Student: The target is a TH1 domain-containing protein: MSDELTEAFTNVTLNSEPAATEPPSAAGATDADKPSETTTMAFLGQKERRRSSAVKMFLGDYLSLASNANIIKVLARHRDQKITFSDIVVKINKRNKMQERILLLTEEAIYNIDPTNHKVKRRIALRELGGVRLSCLPDNFFCLHVPSEYDYLMVSNRKTEIVTKLMESYRELTGGDTLPVAFANTFDYRIDTDVYRDITFSEVEGGVSTQIFAKKKEPKNSRR

The starting binder is a nanobody, numbered sequentially along its chain: QVQLQESGGGSVQAGGSLTLSCAASGYTSSFSAMGWFRQAPGKENEGVAAIILSSGSITYADSVKGRFTISRDNAKDTVYLRMNSLKPEDTAIYYCASLSINGSPSTIIFYWGQGTQVTVSS

Backbone model:
Amino acid sequence: MSDELTEAFTNVTLNSEPAATEPPSAAGATDADKPSETTTMAFLGQKERRRSSAVKMFLGDYLSLASNANIIKVLARHRDQKITFSDIVVKINKRNKMQERILLLTEEAIYNIDPTNHKVKRRIALRELGGVRLSCLPDNFFCLHVPSEYDYLMVSNRKTEIVTKLMESYRELTGGDTLPVAFANTFDYRIDTDVYRDITFSEVEGGVSTQIFAKKKEPKNSRR
Amino acid sequence: QVQLQESGGGSVQAGGSLTLSCAASGYTSSFSAMGWFRQAPGKENEGVAAIILSSGSITYADSVKGRFTISRDNAKDTVYLRMNSLKPEDTAIYYCASLSINGSPSTIIFYWGQGTQVTVSS
């Protein structure tokens, strides 16, 4: 019922402007339900900091999701206004598996969407975002700090645009607050209640070595 | 910049009628569609009625067909929702919405009003 009206709303717009094609991305196969052990996960990020004579522009909706009827229904369901960013990113899950996801940003929220069926896996209101953590090196990792649930470790070659869009939308949404953005070549992130991982970035020949370790919570008897 | 302002909400007894209006202001020339959504307590926002501005084509949710009528006054950038034979399940906050397509590549923007309460008592 309501989905039909949202589709009619959307279908009229799509018919009036044929812009983007919307092929689904192939999702990687998943193999084990078993959690990844505490073994180090090493990821060699691309070194890239190269100067290019081409002008670098923030294009925003790289997947053209504004033309996708299912995505438009999602926006209407949450009364979001507009897409500020979309792209495929890699999410590092709590078992250290890499999963392709659509990262969709609006002025009010961050969406994690399954690229094969466009179902929303998670919506994070920007007001719940506690900050973003980055390395000081030219890797592609960023980590969303979400105190009300879990942190999200992600990889994107567009991380600068993503963080910029988050900062802009957060400031607008909160009436001027600055989203905390922290740079460190070692930090932790939370994957479950009282369960943390440490991530370390180091410069090596050919790029940035990224290593993820299990972290034990410090004993409560520490006197600090 | 773009603003949508609803009016006309209120309380009525079952079987009664209300007419909602939504006045749009600002840059409205890019609007492709306008319509009404509603959200009842504990439910998701759902579409009620929509009108395509270029063709005048109209669509209704099945739950309101035959009872609700959407219409438009182009001279004032205003849409109306005439609601007849109201039922308690029509109780909700009603939101005016518009859809704009903008730019190259095309960017879709929803604009939302603040909402107006409609309460239908038994």

All structures and effects on binding here are computed, so they are plausible estimates rather than measurements.

What does Ile108Leu/Phe110Ile do in the binder's CDR3 loop?

Tutor: It is predicted to be helpful and becomes the baseline. Leu108 keeps the contacts with target Ala66 and Ile72. Ile110 retains target Leu75 and a backbone hydrogen bond with Gln81, but trades Ile72 and Ala76 for Phe9. The binder shifts, bringing its Ala97 against target Phe9 and its Ser32 into a hydrogen bond with target Thr6. The smaller side chain at 110 may permit this, though either mutation could contribute.

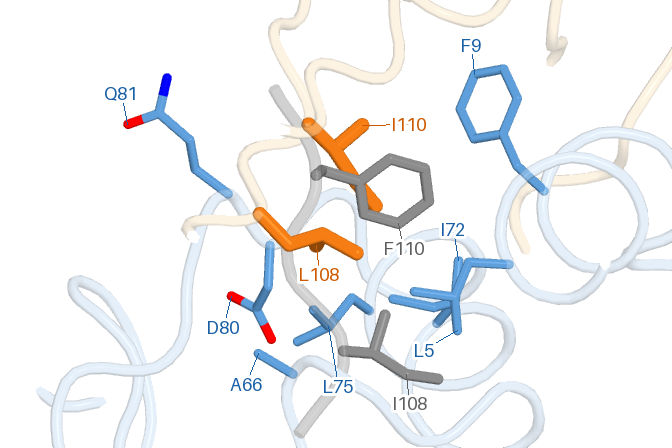
Ile108Leu/Phe110Ile is shown with old side chains gray, new ones orange, and target residues, including Phe9, Ile72 and Leu75, blue. Only one of the repeated predictions is pictured each time, with dashes for its possible hydrogen bonds; the text follows the consensus of the predictions, so the two can differ.

Student: What about Ser32Asp/Leu108Tyr?

Tutor: The prediction is strongly harmful, with no reliable placement of the binder. In the baseline, CDR1's Ser32 bonds to target Thr6, and Leu108 meets target Ala66 and Ile72. Added charge or polar bulk might disrupt these contacts.

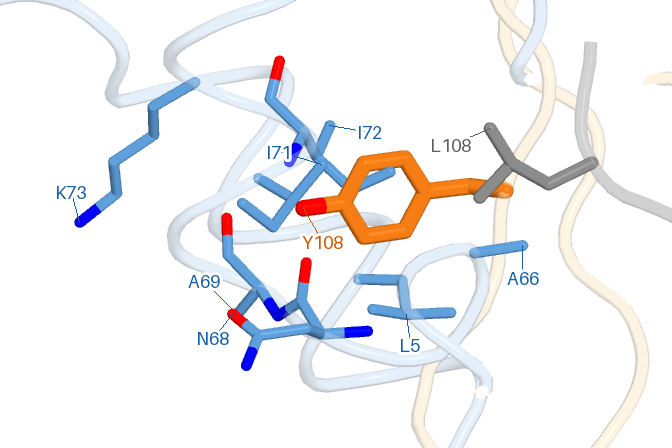
Leu108Tyr is overlaid on the baseline pose near target Ala66, Ile71 and Ile72.

Student: How does Ser98Gly/Gly103Arg fare?

Tutor: It is predicted to help, and both mutations carry forward. Gly98 gives up serine's faint contact with target Phe9, and position 103 has no lasting target contact before or after. The contacts do not explain this gain.

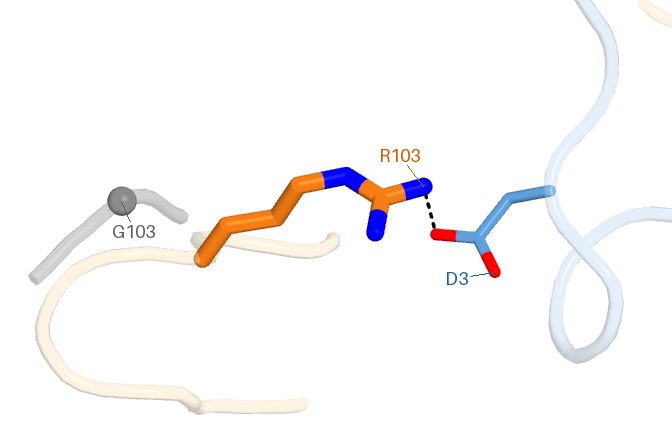
Gly103Arg is shown with target Asp3.

Student: And Ile52Phe/Leu99Phe?

Tutor: That variant is expected to be very harmful. In CDR2, position 52 keeps target Thr6 but exchanges Thr10 for Phe9. Binder position 99 keeps target Phe9 and loses Thr6. The binder's Phe37 and Ala97 also lose target Phe9, suggesting that the extra rings crowd an already fitted surface.

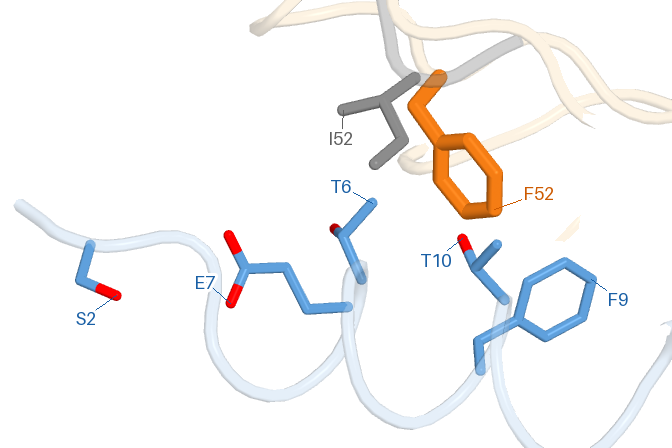
Ile52Phe appears beside target Thr6, Phe9 and Thr10.

Student: What happens with Leu108Phe/Ile110Tyr?

Tutor: A large harmful effect is predicted, and the binder sits differently. Position 108 leaves target Leu5, Ala66 and Ile72 without finding a stable partner. Tyr110 meets target Phe9 and Val12, giving up Leu75 and the Gln81 backbone bond. This pair alone cannot tell us which mutation is responsible.

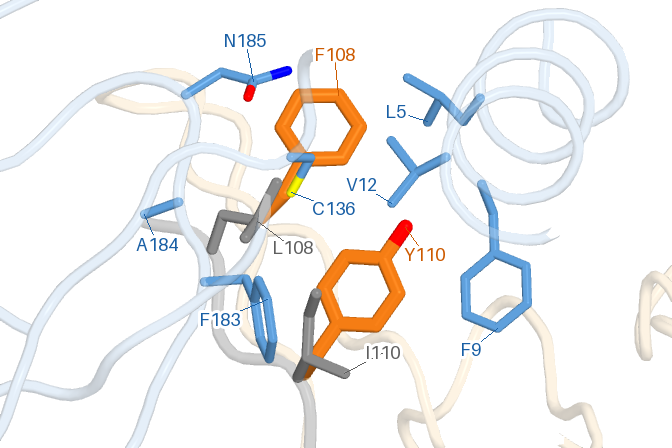
Leu108Phe/Ile110Tyr is shown near target Phe9 and Val12, with the old binder overlaid on the new pose.

Student: What does Ser32Gly/Ala50Asn do?

Tutor: It is predicted to be harmless but no improvement, so the baseline stays. Position 32 still only grazes target Thr6. Asn50 reaches target Phe9 and Thr13 as well as the Thr10 that alanine touches. Broader contact need not mean a better design.

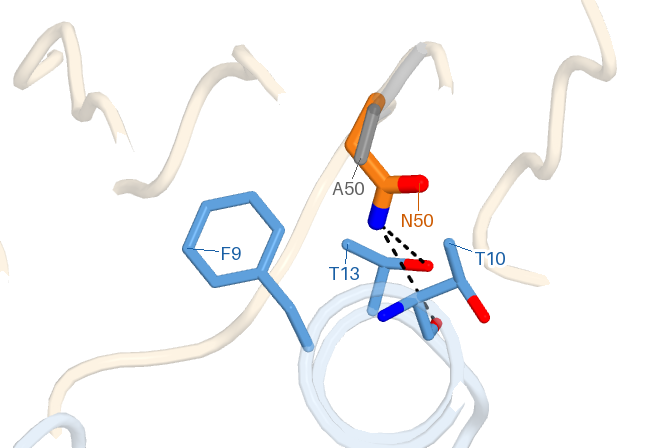
Ala50Asn is shown with target Phe9, Thr10 and Thr13.

Student: How about Ser106Asn/Leu108Tyr?

Tutor: This comes out as strongly harmful in the prediction. Asn106 brushes target Ala66 as well as Ser67. Tyr108 keeps leucine's partners, adds target Leu75 and hydrogen-bonds to the backbone of Ile72. Those gains do not explain the loss. Burying a hydroxyl among nonpolar side chains may be costly, but tyrosine has not appeared here alone.

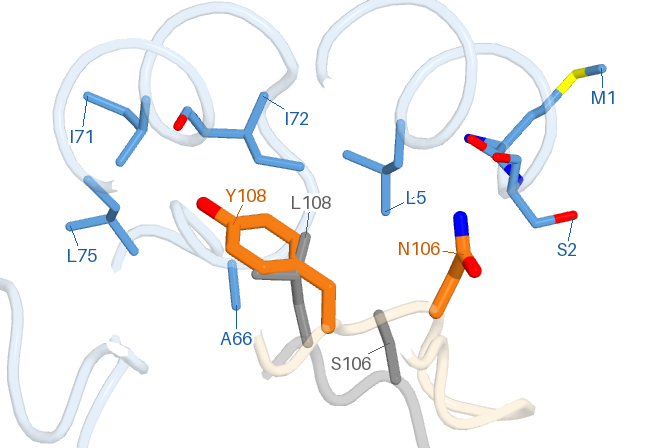
Ser106Asn/Leu108Tyr appears with target Leu5, Ala66, Ile72 and Leu75.

Student: And Ile109Asn/Ile110Pro?

Tutor: It is predicted to be very harmful, leaving no trustworthy pose. Ile109 normally rests against target Lys82, while Ile110 bonds to the backbone of target Gln81. Proline lacks an amide hydrogen and restricts the backbone, so it could break that pairing, and asparagine offers less nonpolar surface.

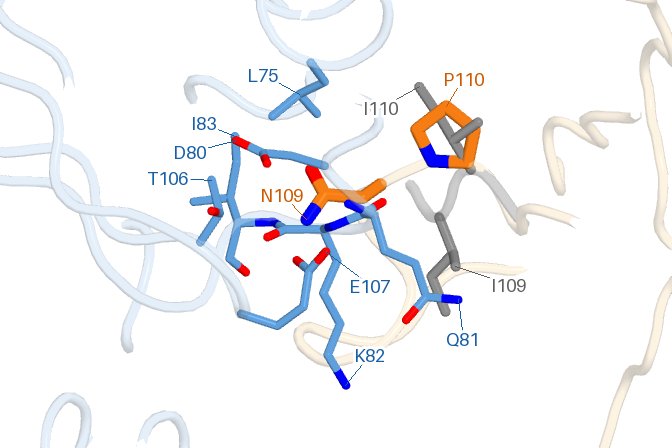
Ile109Asn/Ile110Pro is overlaid on the baseline pose near target Leu75, Gln81 and Lys82.

Student: What comes of Ile101Leu/Leu108Val?

Tutor: The predicted effect is harmful. Leu101 keeps target Leu5 and adds Ser2, whereas Val108 holds target Ala66 and Ile72 but loses Leu5. Valine may be too short to span this hydrophobic patch.

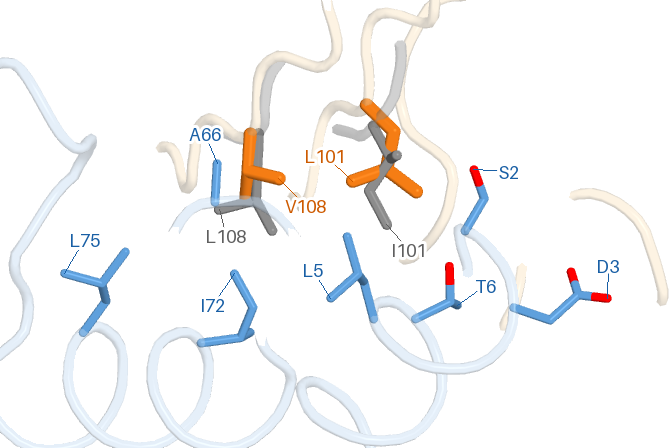
Ile101Leu/Leu108Val is shown with target Ser2, Leu5, Ala66 and Ile72.

Student: What about Ser32Leu/Arg103Lys?

Tutor: This pair is also predicted to be harmful. Leu32 only skims target Thr6, as serine does, along with Ser2. Lys103, like arginine, has no consistent partner. Elsewhere, binder Ile52 loses target Thr10 and binder Ile101 loses target Leu5, perhaps because the larger leucine nudges that helix.

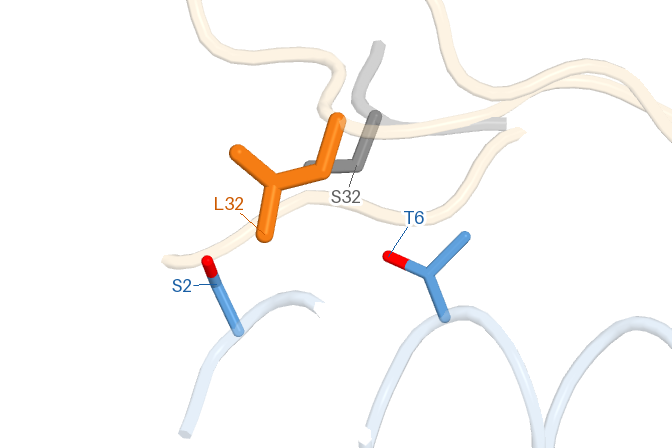
Ser32Leu appears beside target Ser2 and Thr6.

Student: How does Ala33Thr/Leu99Gln turn out?

Tutor: Severely harmful, according to the prediction. Both positions still touch target Phe9, and Gln99 adds a hydrogen bond to its backbone while losing target Thr6. The binder's Ala50 and Ile52 both lose target Thr10. The new polar bond seems a poor exchange for close nonpolar packing.

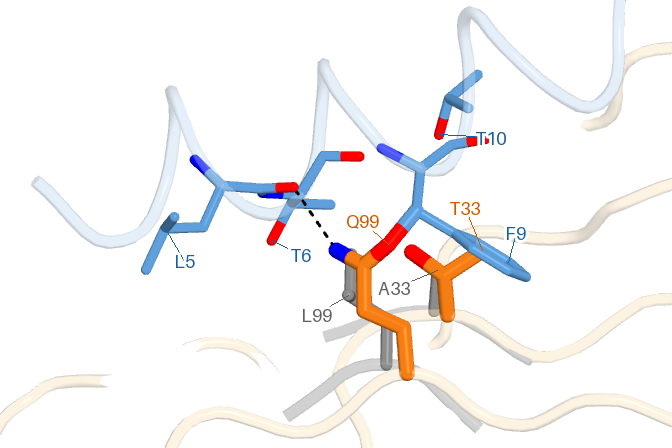
Ala33Thr/Leu99Gln is shown with target Thr6, Phe9 and Thr10.

Student: And Ile101Gln/Ile110Asn?

Tutor: It is expected to be highly harmful, and no dependable pose emerges. The baseline isoleucines touch target Leu5 and Leu75, respectively. Polar amides probably suit those greasy partners poorly.

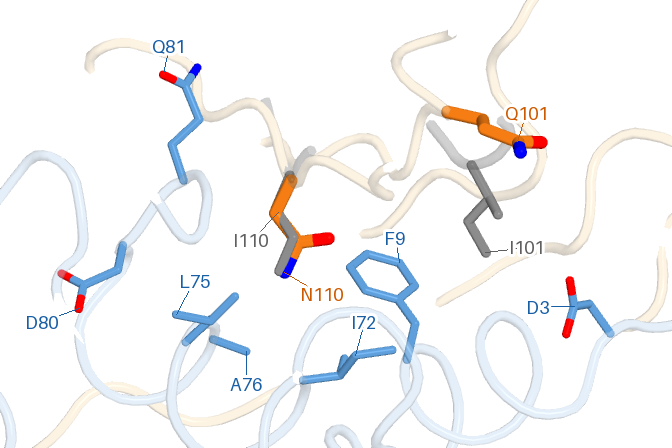
Ile101Gln/Ile110Asn is overlaid on the baseline pose near target Phe9, Leu75 and Gln81.

Student: What does Ile58Thr/Leu108Phe do?

Tutor: It is predicted to be helpful and becomes the baseline. Position 58 has no persistent target contact either way. Phe108 keeps target Leu5, Ala66 and Ile72, adds Ile71 and Leu75, and forms a backbone hydrogen bond with Ala66. Binder Ser106 gains a hydrogen bond to target Ser67, and binder Thr107 meets target Ala66, although Ile110 loses target Leu75.

The ring plausibly fills the patch better, though Thr58 may contribute. This also points toward Tyr110, or two rings together, as the trouble in Leu108Phe/Ile110Tyr.

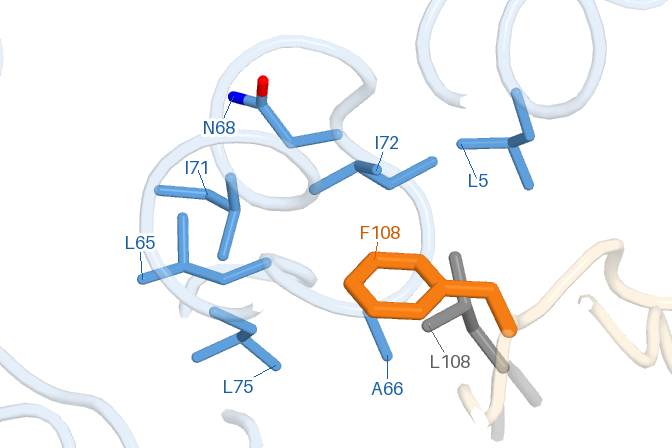
Leu108Phe is shown among target Leu5, Ala66, Ile71, Ile72 and Leu75.

Student: How about Thr59Phe/Leu99Tyr?

Tutor: The prediction is strongly harmful, and the binder cannot be placed with confidence. Thr59 lies against target Thr10 in the baseline, and Leu99 against target Phe9. Large rings may not fit along this helix.

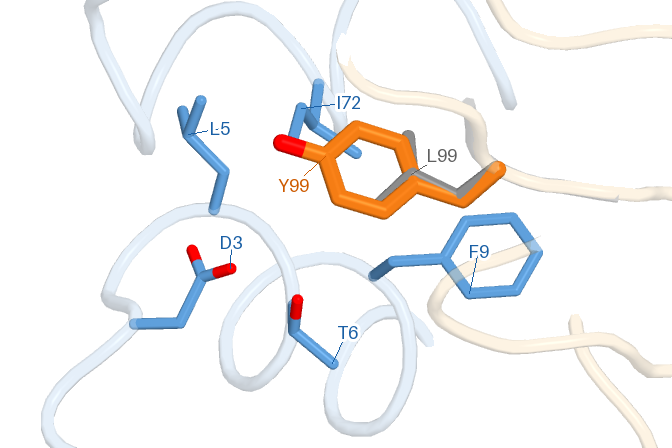
Leu99Tyr is overlaid on the baseline pose near target Leu5, Thr6 and Phe9.

Student: Which design is best overall?

Tutor: The one carrying Ile58Thr/Ser98Gly/Gly103Arg/Ile108Phe/Phe110Ile relative to the start. It is predicted to be far better than the starting nanobody, with a confidently modelled interface.

Its sequence is: QVQLQESGGGSVQAGGSLTLSCAASGYTSSFSAMGWFRQAPGKENEGVAAIILSSGSTTYADSVKGRFTISRDNAKDTVYLRMNSLKPEDTAIYYCAGLSINRSPSTFIIYWGQGTQVTVSS

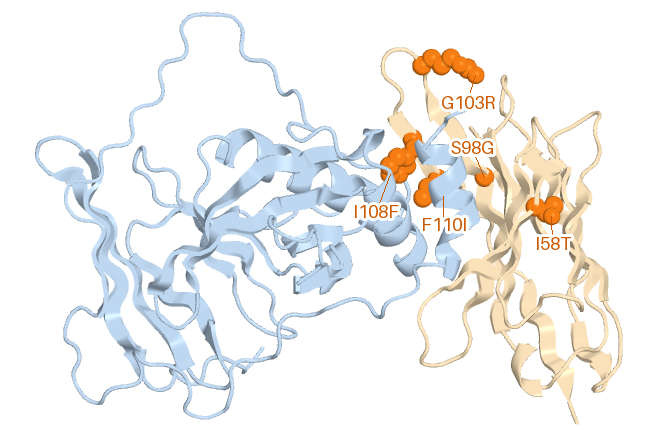
The final complex shows the target in pale blue, the binder in pale orange, and side chains that differ from the start as orange spheres.

Student: What does this target want from a binder?

Tutor: The predictions favor a large nonpolar side chain at binder position 108, with phenylalanine spanning target Leu5, Ala66, Ile71, Ile72 and Leu75. Nearby, they favor keeping Ile109 against target Lys82 and Ile110 paired with the backbone of target Gln81.

Along the target's first helix, small or aliphatic side chains are favored. Binder Ala33, Ala97 and Leu99 join framework Phe37 around target Phe9. Binder Ala50, Ile52 and Thr59 meet target Thr10, Ile101 covers target Leu5, and Ser32 bonds to target Thr6.

The binder's framework residues Gln39, Glu44, Asn45, Tyr95 and Trp112 hold target Ala76 through Asp80 by packing, hydrogen bonds and a salt bridge from Glu44 to target Arg77, though no variant tests them.

The predictions disfavor aromatics at binder positions 52, 59 and 99, glutamine at 99, tyrosine or valine at 108, and tyrosine, proline or asparagine at 110. Because every variant pairs two mutations, each of these preferences remains an inference.